# Swapping residues in a minibinder against dTDP-4-dehydrorhamnose reductase

The target is dTDP-4-dehydrorhamnose reductase from Bacteroidota.

Target sequence: MNGFNLKKIKIILNWQIYHYLILIKICMPSYLVTGAEGQLGKCFKKVANEFPIHKLIFASKNKVDITRPKTLKIFFDDHPLDGIINCAAYTQVDQAEESPEKAYQINVDGIKNLIAFAEEKTLSIVNFSTDYIFDGTSKSNYSEDHTPNPLNIYGKTKYKAEILLKNAKCINTTFRVSWMFSPFGSNFVKTALNNINKKRNLCVVDDQKGRLTYGIDLARVVLSNIDQNHFFDYDCYNYALMGETTWFDLAKKIKLIKKSNCEIIPCSSKQYFTRALRPKNSILDTSRIETHLSLKILDWTSALDDCLNRIEGKI

Starting binder sequence: DDDDGNLLLALEDDDGKKFFKIFKLLQELGKSGKIDPEKLDELFKKFNEAVKEYYKKKDKDDD

A model of the two together, with the target as the first chain:
């Protein structure tokens, strides 16, 4: 009795499992992640297995270069997709002042190319913008509806990309983020940590207020929500970790965590010049994404602890 | 892959210790109110350019 019933049940379950697997494969949304070797692209790669319902294709710049339409055509002809998560960008904020043409080529012309293929192939686009579209003169936090006025070339290129996407016929949304860090690539946290570990004395800018963004957390937010019907309701979401800070306070926090004896002194933007002007205030208002996507946003100090633990191999 | 690490100045050798001391002295001069703010801004600019050029040359020699 039990042996025969178990064998018959196993055969029925195997047939149902095959049908379920076929349906999952047919309905499995698939996304190209551009810029896969950059900071944010590596964050998406790091968390991809937490979202097994998605098929994520990570393409190197050699295979998919958003500035080279021929590479896009070859890829999109060979791969049926549902959308594009664009992590490809020129992000050297200060270097963009010396090489504006390269920043425009990637951040503007690259977006034009992605839009053209997304419109042809009926693909969605998730793009990333910056708090550096704002000039820092507002007395309140910057909402998605605040008029941009970028101070630097990088901000201007990212704002131009926002305009292109707003006018595009393809379904798209843009995440405006600020002060991104992660265990990957180059960012302020890794630079400060490296110098603090080497016990170097630091002068750190203290006259810029903003909110940090953890690239791993941002990737989770996108992947956990991208398949929801309401995800593309807005053309733009501000996203950043809870808590305002300064670059100086961030460096001081890293020093405290590392129990370092290095001297960190504050300096103003006038006392320590960077090639690109940065806003004195770029604090994003994240209430839209918190309400519309029902997000509980992580505080920046918890995100920093996670990041430092990953850099040090503790997790 | 950003360059927001440029928002700090890290000083790492004996010459770097001297540059750090000079930077602090320029800050104290500014707090004193005894120098024209425009002149002080020019001094900081010149100092930052000199330090940047020193370490640019040092990095090239180390390659």
């Amino acid at each position: 009795m039990n042996g025969f019933n178990l064998k018959k049940i196993k055969i029925i379950l195997n047939w149902q499992i095959y049908h379920y697997l076929i349906l999952i494969k047919i309905c499995m949304p698939s996304y190209l992640v551009t810029g896969a070797e950059g900071q944010l692209g590596k964050c998406f790669k790091k968390v991809a297995n937490e979202f097994p319902i998605h098929k994520l294709i990570f393409a190197s710049k050699n295979k998919v270069d958003i500035t080279r339409p021929k590479t896009l055509k070859i890829f999109f002809d060979d791969h049926p997709l549902d959308g594009i998560i664009n992590c490809a960008a020129y992000t050297q904020v200060d270097q963009a002042e010396e090489s504006p043409e390269k920043a425009y080529q990637i951040n503007v012309d690259g977006i034009k190319n992605l839009i053209a293929f997304a419109e042809e192939k009926t693909l969605s686009i998730v793009n990333f913008s910056t708090d550096y579209i704002f000039d820092g003169t507002s007395k309140s936090n910057y909402s998605e509806d605040h008029t941009p006025n970028p101070l630097n070339i990088y901000g201007k290129t990212k704002y131009k990309a926002e305009i292109l996407l707003k006018n595009a016929k393809c379904i798209n949304t843009t995440f405006r983020v600020s002060w991104m860090f992660s265990p990957f690539g180059s960012n302020f946290v890794k630079t400060a940590l490296n110098n603090i570990n080497k016990k170097r004395n630091l002068c750190v800018v203290d006259d810029q207020k903003g909110r940090l963004t953890y690239g791993i957390d941002l990737a989770r937010v996108v992947l956990s929500n991208i398949d929801q019907n309401h995800f593309f309701d807005y053309d733009c979401y501000n996203y950043a970790l809870m808590g305002e800070t300064t670059w100086f306070d961030l460096a001081k926090k890293i020093k405290l965590i590392k129990k370092s004896n290095c001297e960190i002194i504050p300096c103003s933007s006038k006392q320590y010049f960077t090639r690109a002007l940065r806003p004195k205030n770029s604090i994003l208002d994240t209430s839209r994404i918190e309400t519309h996507l029902s997000l509980k946003i992580l505080d920046w100090t918890s995100a920093l602890d996670d990041c430092l633990n990953r850099i040090e191999g503790k997790i | 892959d950003d360059d927001d690490g440029n928002l700090l100045l890290a000083l790492e050798d004996d010459d770097g210790k001297k540059f750090f001391k000079i930077f602090k002295l320029l800050q104290e001069l500014g707090k004193s109110g005894k120098i024209d703010p425009e002149k002080l801004d020019e001094l900081f600019k010149k100092f930052n350019e000199a330090v940047k050029e020193y370490y640019k040359k040092k990095d090239k020699d180390d390659d």

Every structure and every change in binding described here is computed, and none has been measured.

## 1. Positions 3, 7 and 8

The mutant with tyrosine in place of Asp3, proline in place of Leu7 and methionine in place of Leu8 is predicted to bind about as well as the starting design, which remains our reference. Tyr3 trades a salt bridge with target Arg278 for packing on Ser186 through Phe188 and a hydrogen bond to Thr191. Pro7 keeps the backbone hydrogen bond to target Val205, while Met8 extends leucine's contacts to target Leu202.

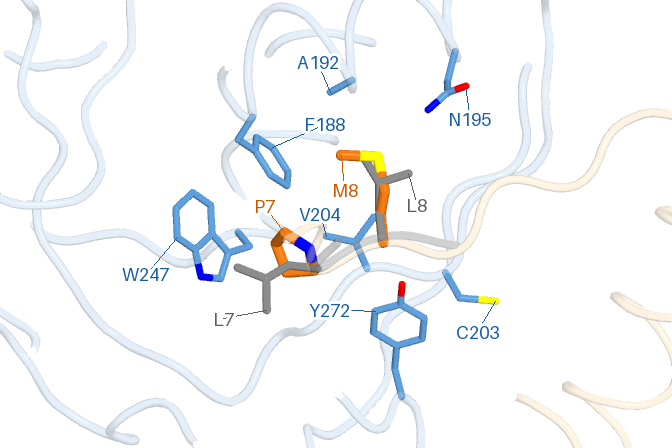
Met8 and Pro7 near target Phe188 and Trp247, with old side chains gray, new ones orange and target residues blue. These views use one predicted model apiece and draw its polar contacts as dashes; a bond that most other predictions lack is treated as absent in the text.

## 2. Positions 1, 3, 7 and 44

Carrying glutamate in place of both Asp1 and Asp3, tyrosine in place of Leu7 and threonine in place of Phe44, the modelled complex appears less stable than the reference. No reliable structure emerges. Leu7 sits among target Phe188, Val205 and Trp247, where tyrosine may be too bulky, but any of these swaps could be responsible.

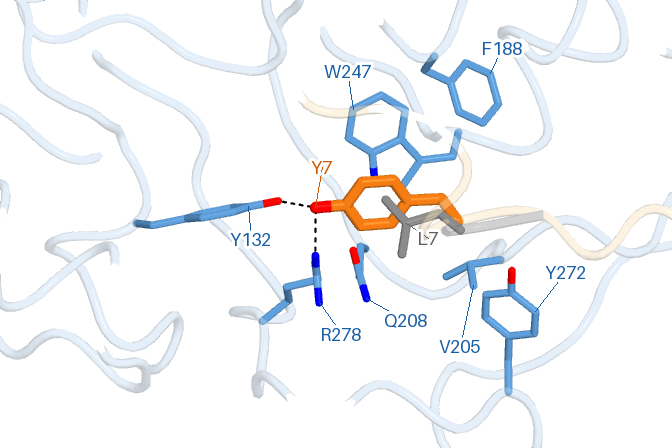
Tyrosine in place of Leu7, near target Phe188, Val205 and Trp247.

## 3. Positions 8, 9, 23 and 45

Putting glutamate in place of both Leu8 and Lys45, phenylalanine in place of Leu9 and serine in place of Phe23 is expected to weaken binding. The binder cannot be placed with confidence. Plausibly, a charge is unwelcome where Leu8 meets target Phe188, Ala192 and Val204, and serine cannot replace the packing of Phe23 against target Cys203, Ile265 and Cys267.

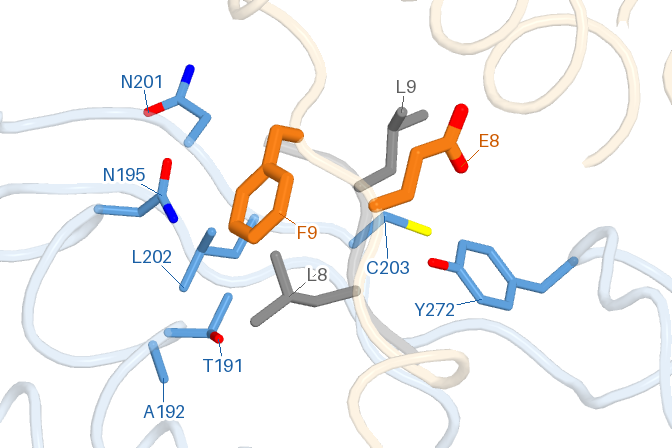
The Glu8 and Phe9 swaps, near target Ala192, Cys203 and Tyr272.

## 4. Positions 3, 8 and 24

With glutamate in place of Asp3, methionine in place of Leu8 and arginine in place of Lys24, predicted binding is about the same as for the reference. Met8 again reaches target Leu202. Glu3 and Arg24 preserve their charges yet lose the salt bridges to target Arg278 and Glu263, respectively, so gains and losses may cancel.

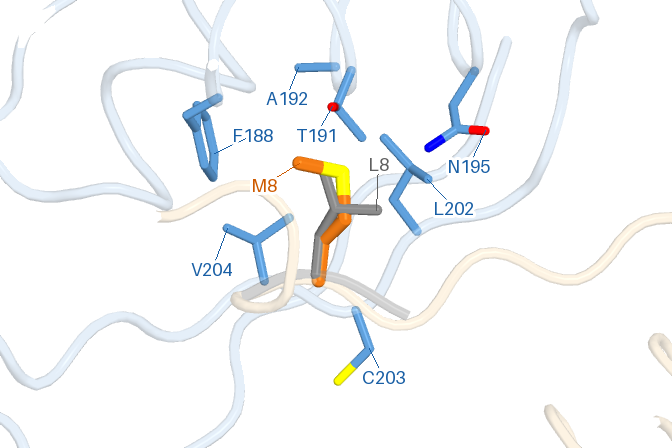
Methionine in place of Leu8, near target Phe188, Leu202 and Val204.

## 5. Positions 4, 8 and 44

This mutant has proline in place of Asp4, isoleucine in place of Leu8 and valine in place of Phe44; computed affinity falls below the reference. Its placement is uncertain, leaving only the old contacts to go on. Proline cannot reproduce Asp4's salt bridge with target Arg278, and the branching of isoleucine may fit Leu8's site poorly.

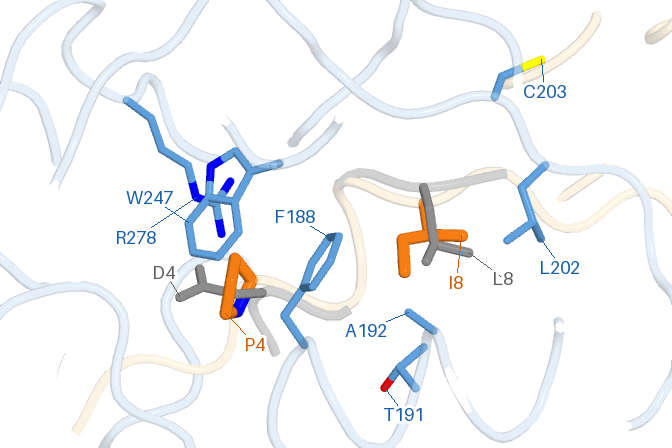
The Ile8 and Pro4 swaps, near target Phe188, Trp247 and Arg278.

## 6. Positions 2, 7, 8 and 44

Introduce asparagine in place of Asp2, aspartate in place of Leu7, glutamate in place of Leu8 and glycine in place of Phe44, and you get a predicted decline in binding. There is no trustworthy structure to inspect. Both leucines cover target Phe188, where burying carboxylates should be costly, and glycine may also loosen the binder's second helix.

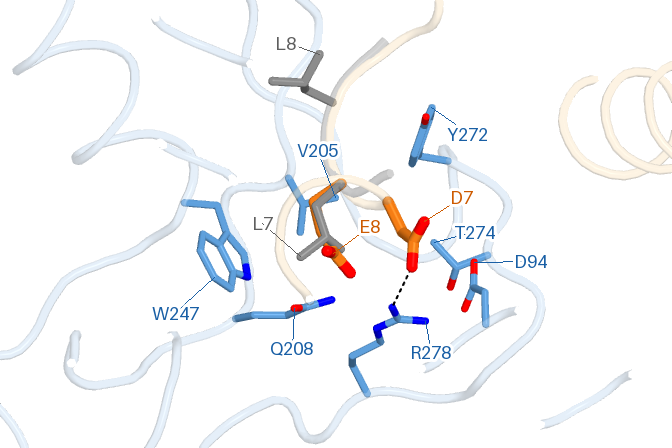
The Glu8 and Asp7 swaps, near target Val205, Trp247 and Arg278.

## 7. Position 3

Tyrosine in place of Asp3, on its own, is predicted to leave the binder about as able to bind as the reference, still the starting design. The salt bridge to target Arg278 goes, but so does a close approach to the negatively charged target Asp94. Tyr3 instead rests against target Ser186 and Asn187, apparently an even exchange.

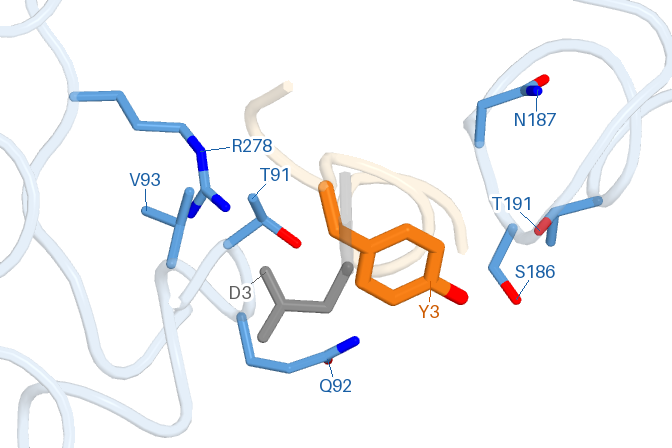
Tyrosine in place of Asp3, near target Ser186, Asn187 and Arg278.

## 8. Position 5

Carrying serine in place of Gly5, the modelled complex appears more stable than the reference. Glycine only grazes target Phe188 and Thr191, whereas serine packs against Thr191. Nearby, binder Asp4 gains packing on target Tyr132, though Asp3 loses hydrogen bonds to the target backbone. Serine may help by adding surface or by restraining the loop. This mutant becomes the reference.

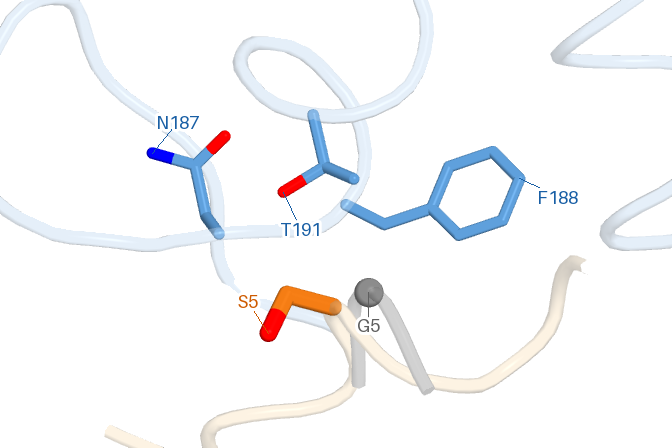
Serine in place of Gly5, near target Asn187, Phe188 and Thr191.

## 9. Position 6

The predicted effect of phenylalanine in place of Asn6 is to weaken binding. The backbone hydrogen bond to target Tyr272 disappears, and the ring settles against target Val205, Trp247, Thr274 and Arg278, partly on surface that binder Leu7 already uses. Leu8 loses contact with target Val204, and Asn48 with target Tyr272, so the new packing may not repay the disturbance.

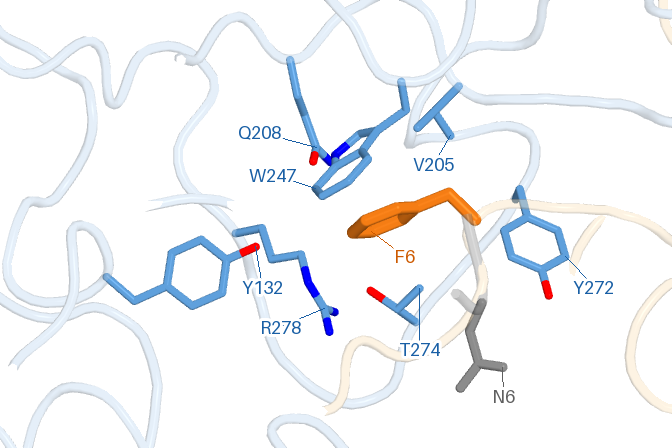
Phenylalanine in place of Asn6 near target Trp247 and Arg278, with the old binder laid onto the new pose.

## 10. Positions 6, 7 and 8

With phenylalanine in place of Asn6, proline in place of Leu7 and methionine in place of Leu8, computed binding roughly matches the reference. Phe6 now lies on target Asn187, Phe188 and Thr191, leaving target Val205 and Trp247 to Pro7. Proline may help steer the ring there, while the loss of Asp4's contacts with target Tyr132 could offset any gain.

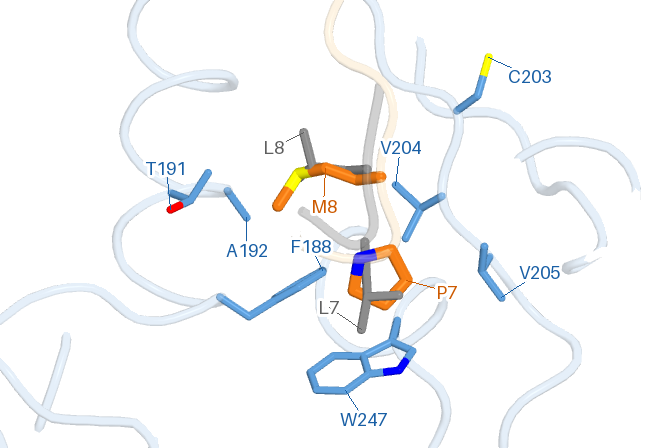
The Met8 and Pro7 swaps, near target Phe188, Val204 and Val205.

## 11. Positions 5, 7 and 19

Here the binder has glycine in place of Ser5, proline in place of Leu7 and leucine in place of Phe19; predicted affinity decreases relative to the reference. Gly5 gives up the packing on target Thr191, and Pro7 trades packing on target Arg278 for Val205. Undoing the helpful serine is a likely contributor. Position 19 has no steady target contact either way, but could affect the binder's own fold.

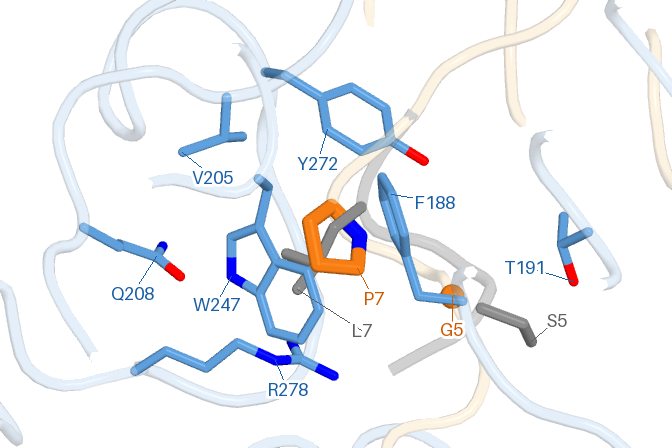
The Pro7 and Gly5 swaps, near target Phe188, Thr191 and Trp247.

## 12. Positions 3, 6 and 11

Introduce phenylalanine in place of both Asp3 and Asn6, plus aspartate in place of Leu11, and you get no real shift in predicted binding. Phe3 touches target Val93, and Phe6 again sits by target Trp247 and Arg278. Asp11 keeps the strand pairing with target Asn201 and adds hydrogen bonds to it, possibly compensating for Phe6. The Ser5 mutant remains the reference.

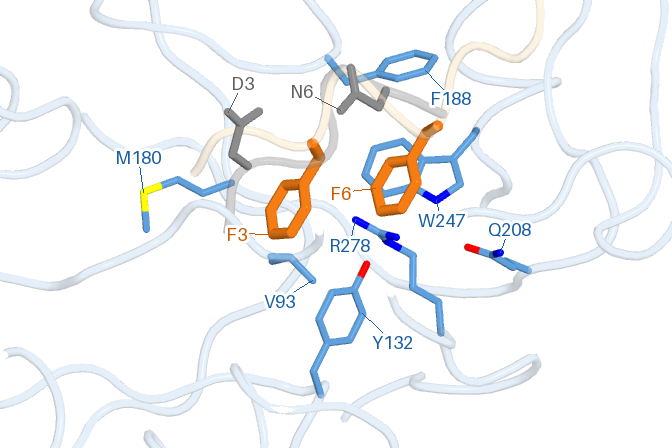
The Phe3 and Phe6 swaps, near target Val93, Phe188 and Trp247.

## 13. Positions 1, 8 and 41

Serine in place of Asp1, methionine in place of Leu8 and glutamate in place of Asp41 are together expected to leave the binder better able to bind. Each adds to existing contacts: Ser1 hydrogen-bonds to target Gln39, the long, flexible Met8 reaches target Leu202, and Glu41 extends to target Phe273. Met8 has also appeared in neutral mutants, so it cannot take the credit alone. All three swaps join Ser5 in the new reference.

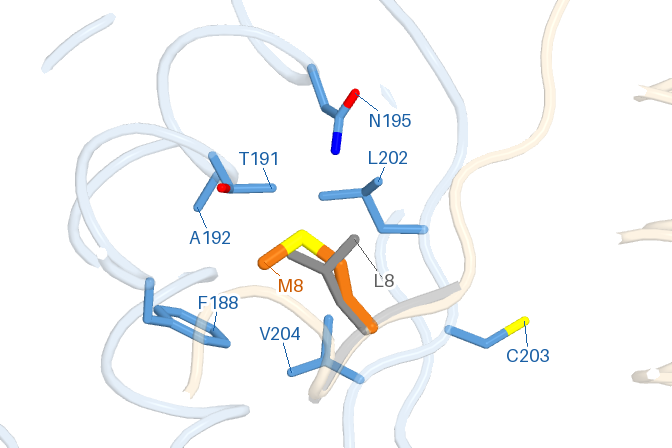
Methionine in place of Leu8, near target Ala192, Leu202 and Val204.

## 14. Positions 3, 6, 7 and 12

Carrying tyrosine in place of Asp3, phenylalanine in place of Asn6, proline in place of Leu7 and tryptophan in place of Glu12, the modelled complex appears far more stable than the reference.

Phe6 exchanges hydrogen bonds with target Asp94 and Tyr272 for packing on Asn187, Phe188 and Thr191. Pro7 retains leucine's contacts and adds packing on target Val205 and Thr274. Trp12 loses the salt bridge to target Arg200 but still lies against it, a pairing that suits an aromatic ring. Tyr3 leaves target Thr91 and makes little contact. Elsewhere, Asp4 gains a salt bridge to target Arg275, and Lys52 engages target Tyr272 and Phe273.

Phe6, Pro7 and Met8 are neutral together in mutant 10, so the gain probably depends on the wider combination. This mutant becomes the reference.

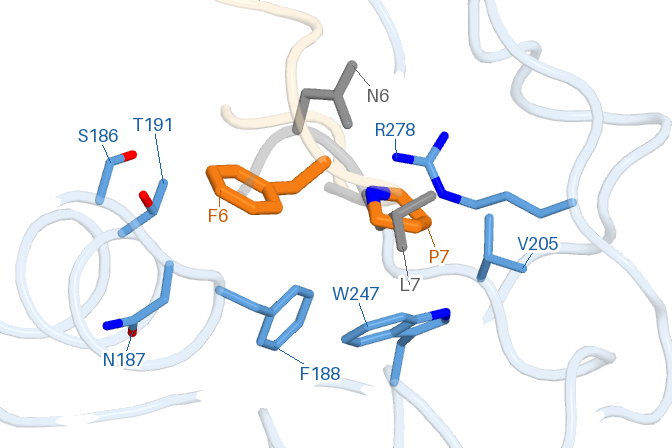
The Pro7 and Phe6 swaps, near target Asn187, Phe188 and Trp247.

## 15. Positions 5, 7, 12 and 17

Putting glycine in place of Ser5, leucine in place of Pro7, glutamate in place of Trp12 and aspartate in place of Lys17 is predicted to weaken binding greatly. The binder shifts, position 7 loses its packing and its backbone bond to target Val205, and Asp4 parts from target Arg275. Glu12 regains the salt bridge to target Arg200, evidently too little to compensate. Gly5 and Asp17 hardly reach the target.

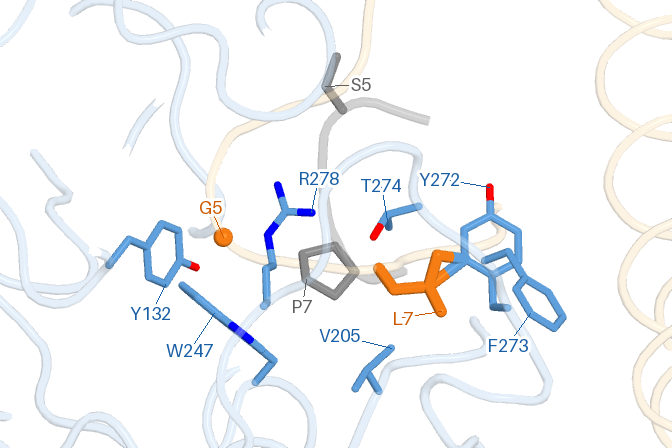
The Leu7 and Gly5 swaps, near target Val205, Trp247 and Arg278.

## 16. Positions 7, 8 and 12

With leucine in place of Pro7, valine in place of Met8 and aspartate in place of Trp12, computed binding is far weaker than for the reference. The binder's strand seems to slip by one residue: Val8 replaces Leu9 as the backbone partner of target Cys203, and Ala10 pairs with target Asn201. Leu7 covers only part of Met8's former site, and Asp12 merely brushes target Arg200.

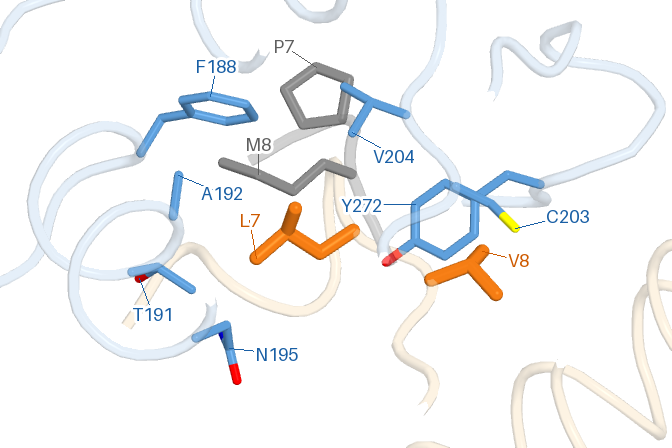
The Leu7 and Val8 swaps near target Phe188 and Cys203, with the old binder laid onto the new pose.

## 17. Position 4

The binder has leucine in place of Asp4; predicted affinity drops far below the reference. Leucine cannot form the salt bridge with target Arg275 and offers only a backbone hydrogen bond to target Tyr272. Binder Gln27 also loses packing on target Gln271. As a lone swap, this suggests that the carboxylate matters greatly here.

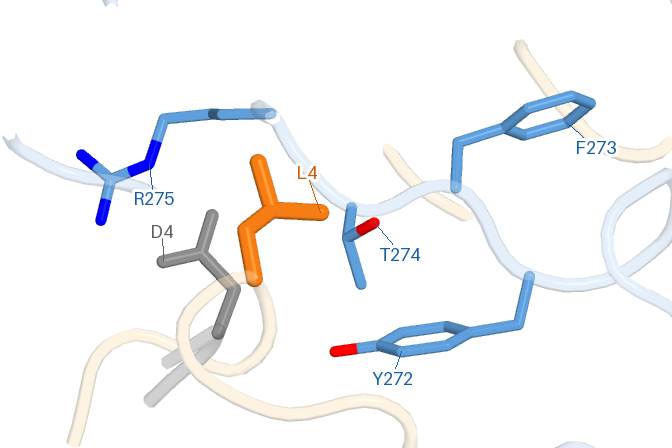
Leucine in place of Asp4, near target Tyr272 and Arg275.

## What the target wants

The best design is mutant 14, predicted to bind far better than the start. It carries Ser1, Tyr3, Ser5, Phe6, Pro7, Met8, Trp12 and Glu41.

Final binder sequence: SDYDSFPMLALWDDDGKKFFKIFKLLQELGKSGKIDPEKLEELFKKFNEAVKEYYKKKDKDDD

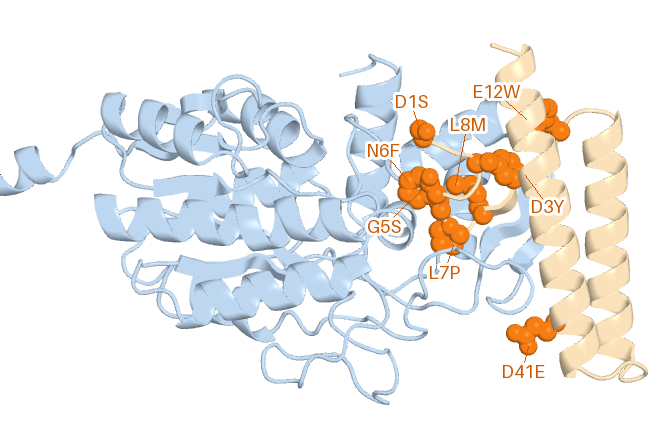
The final complex, with the target pale blue, the binder pale orange and side chains that differ from the start as orange spheres.

The predictions favor a binder whose backbone at positions 7, 9 and 11 pairs with target Val205, Cys203 and Asn201. Around target Phe188 they favor nonpolar side chains: an aromatic at 6, proline at 7 and methionine at 8. These, like Trp12 against target Arg200, are supported only in combination. Single swaps support serine over glycine at 5 and an acidic residue at 4, facing target Arg275. Position 3 is comparatively tolerant.

On the helices, the favored design keeps Phe20 and Phe23 against target Cys203 and Ile265, Lys24 paired with target Glu263, and the second helix along target Lys270 through Phe273.

The predictions argue against leucine at 4 and against adding Phe6 alone beside Leu7. Less certainly, since other swaps accompany them, they disfavor acidic residues at 7 or 8, β-branched residues at 8, smaller replacements for Phe23 or Phe44, and removing Pro7 and Trp12 together.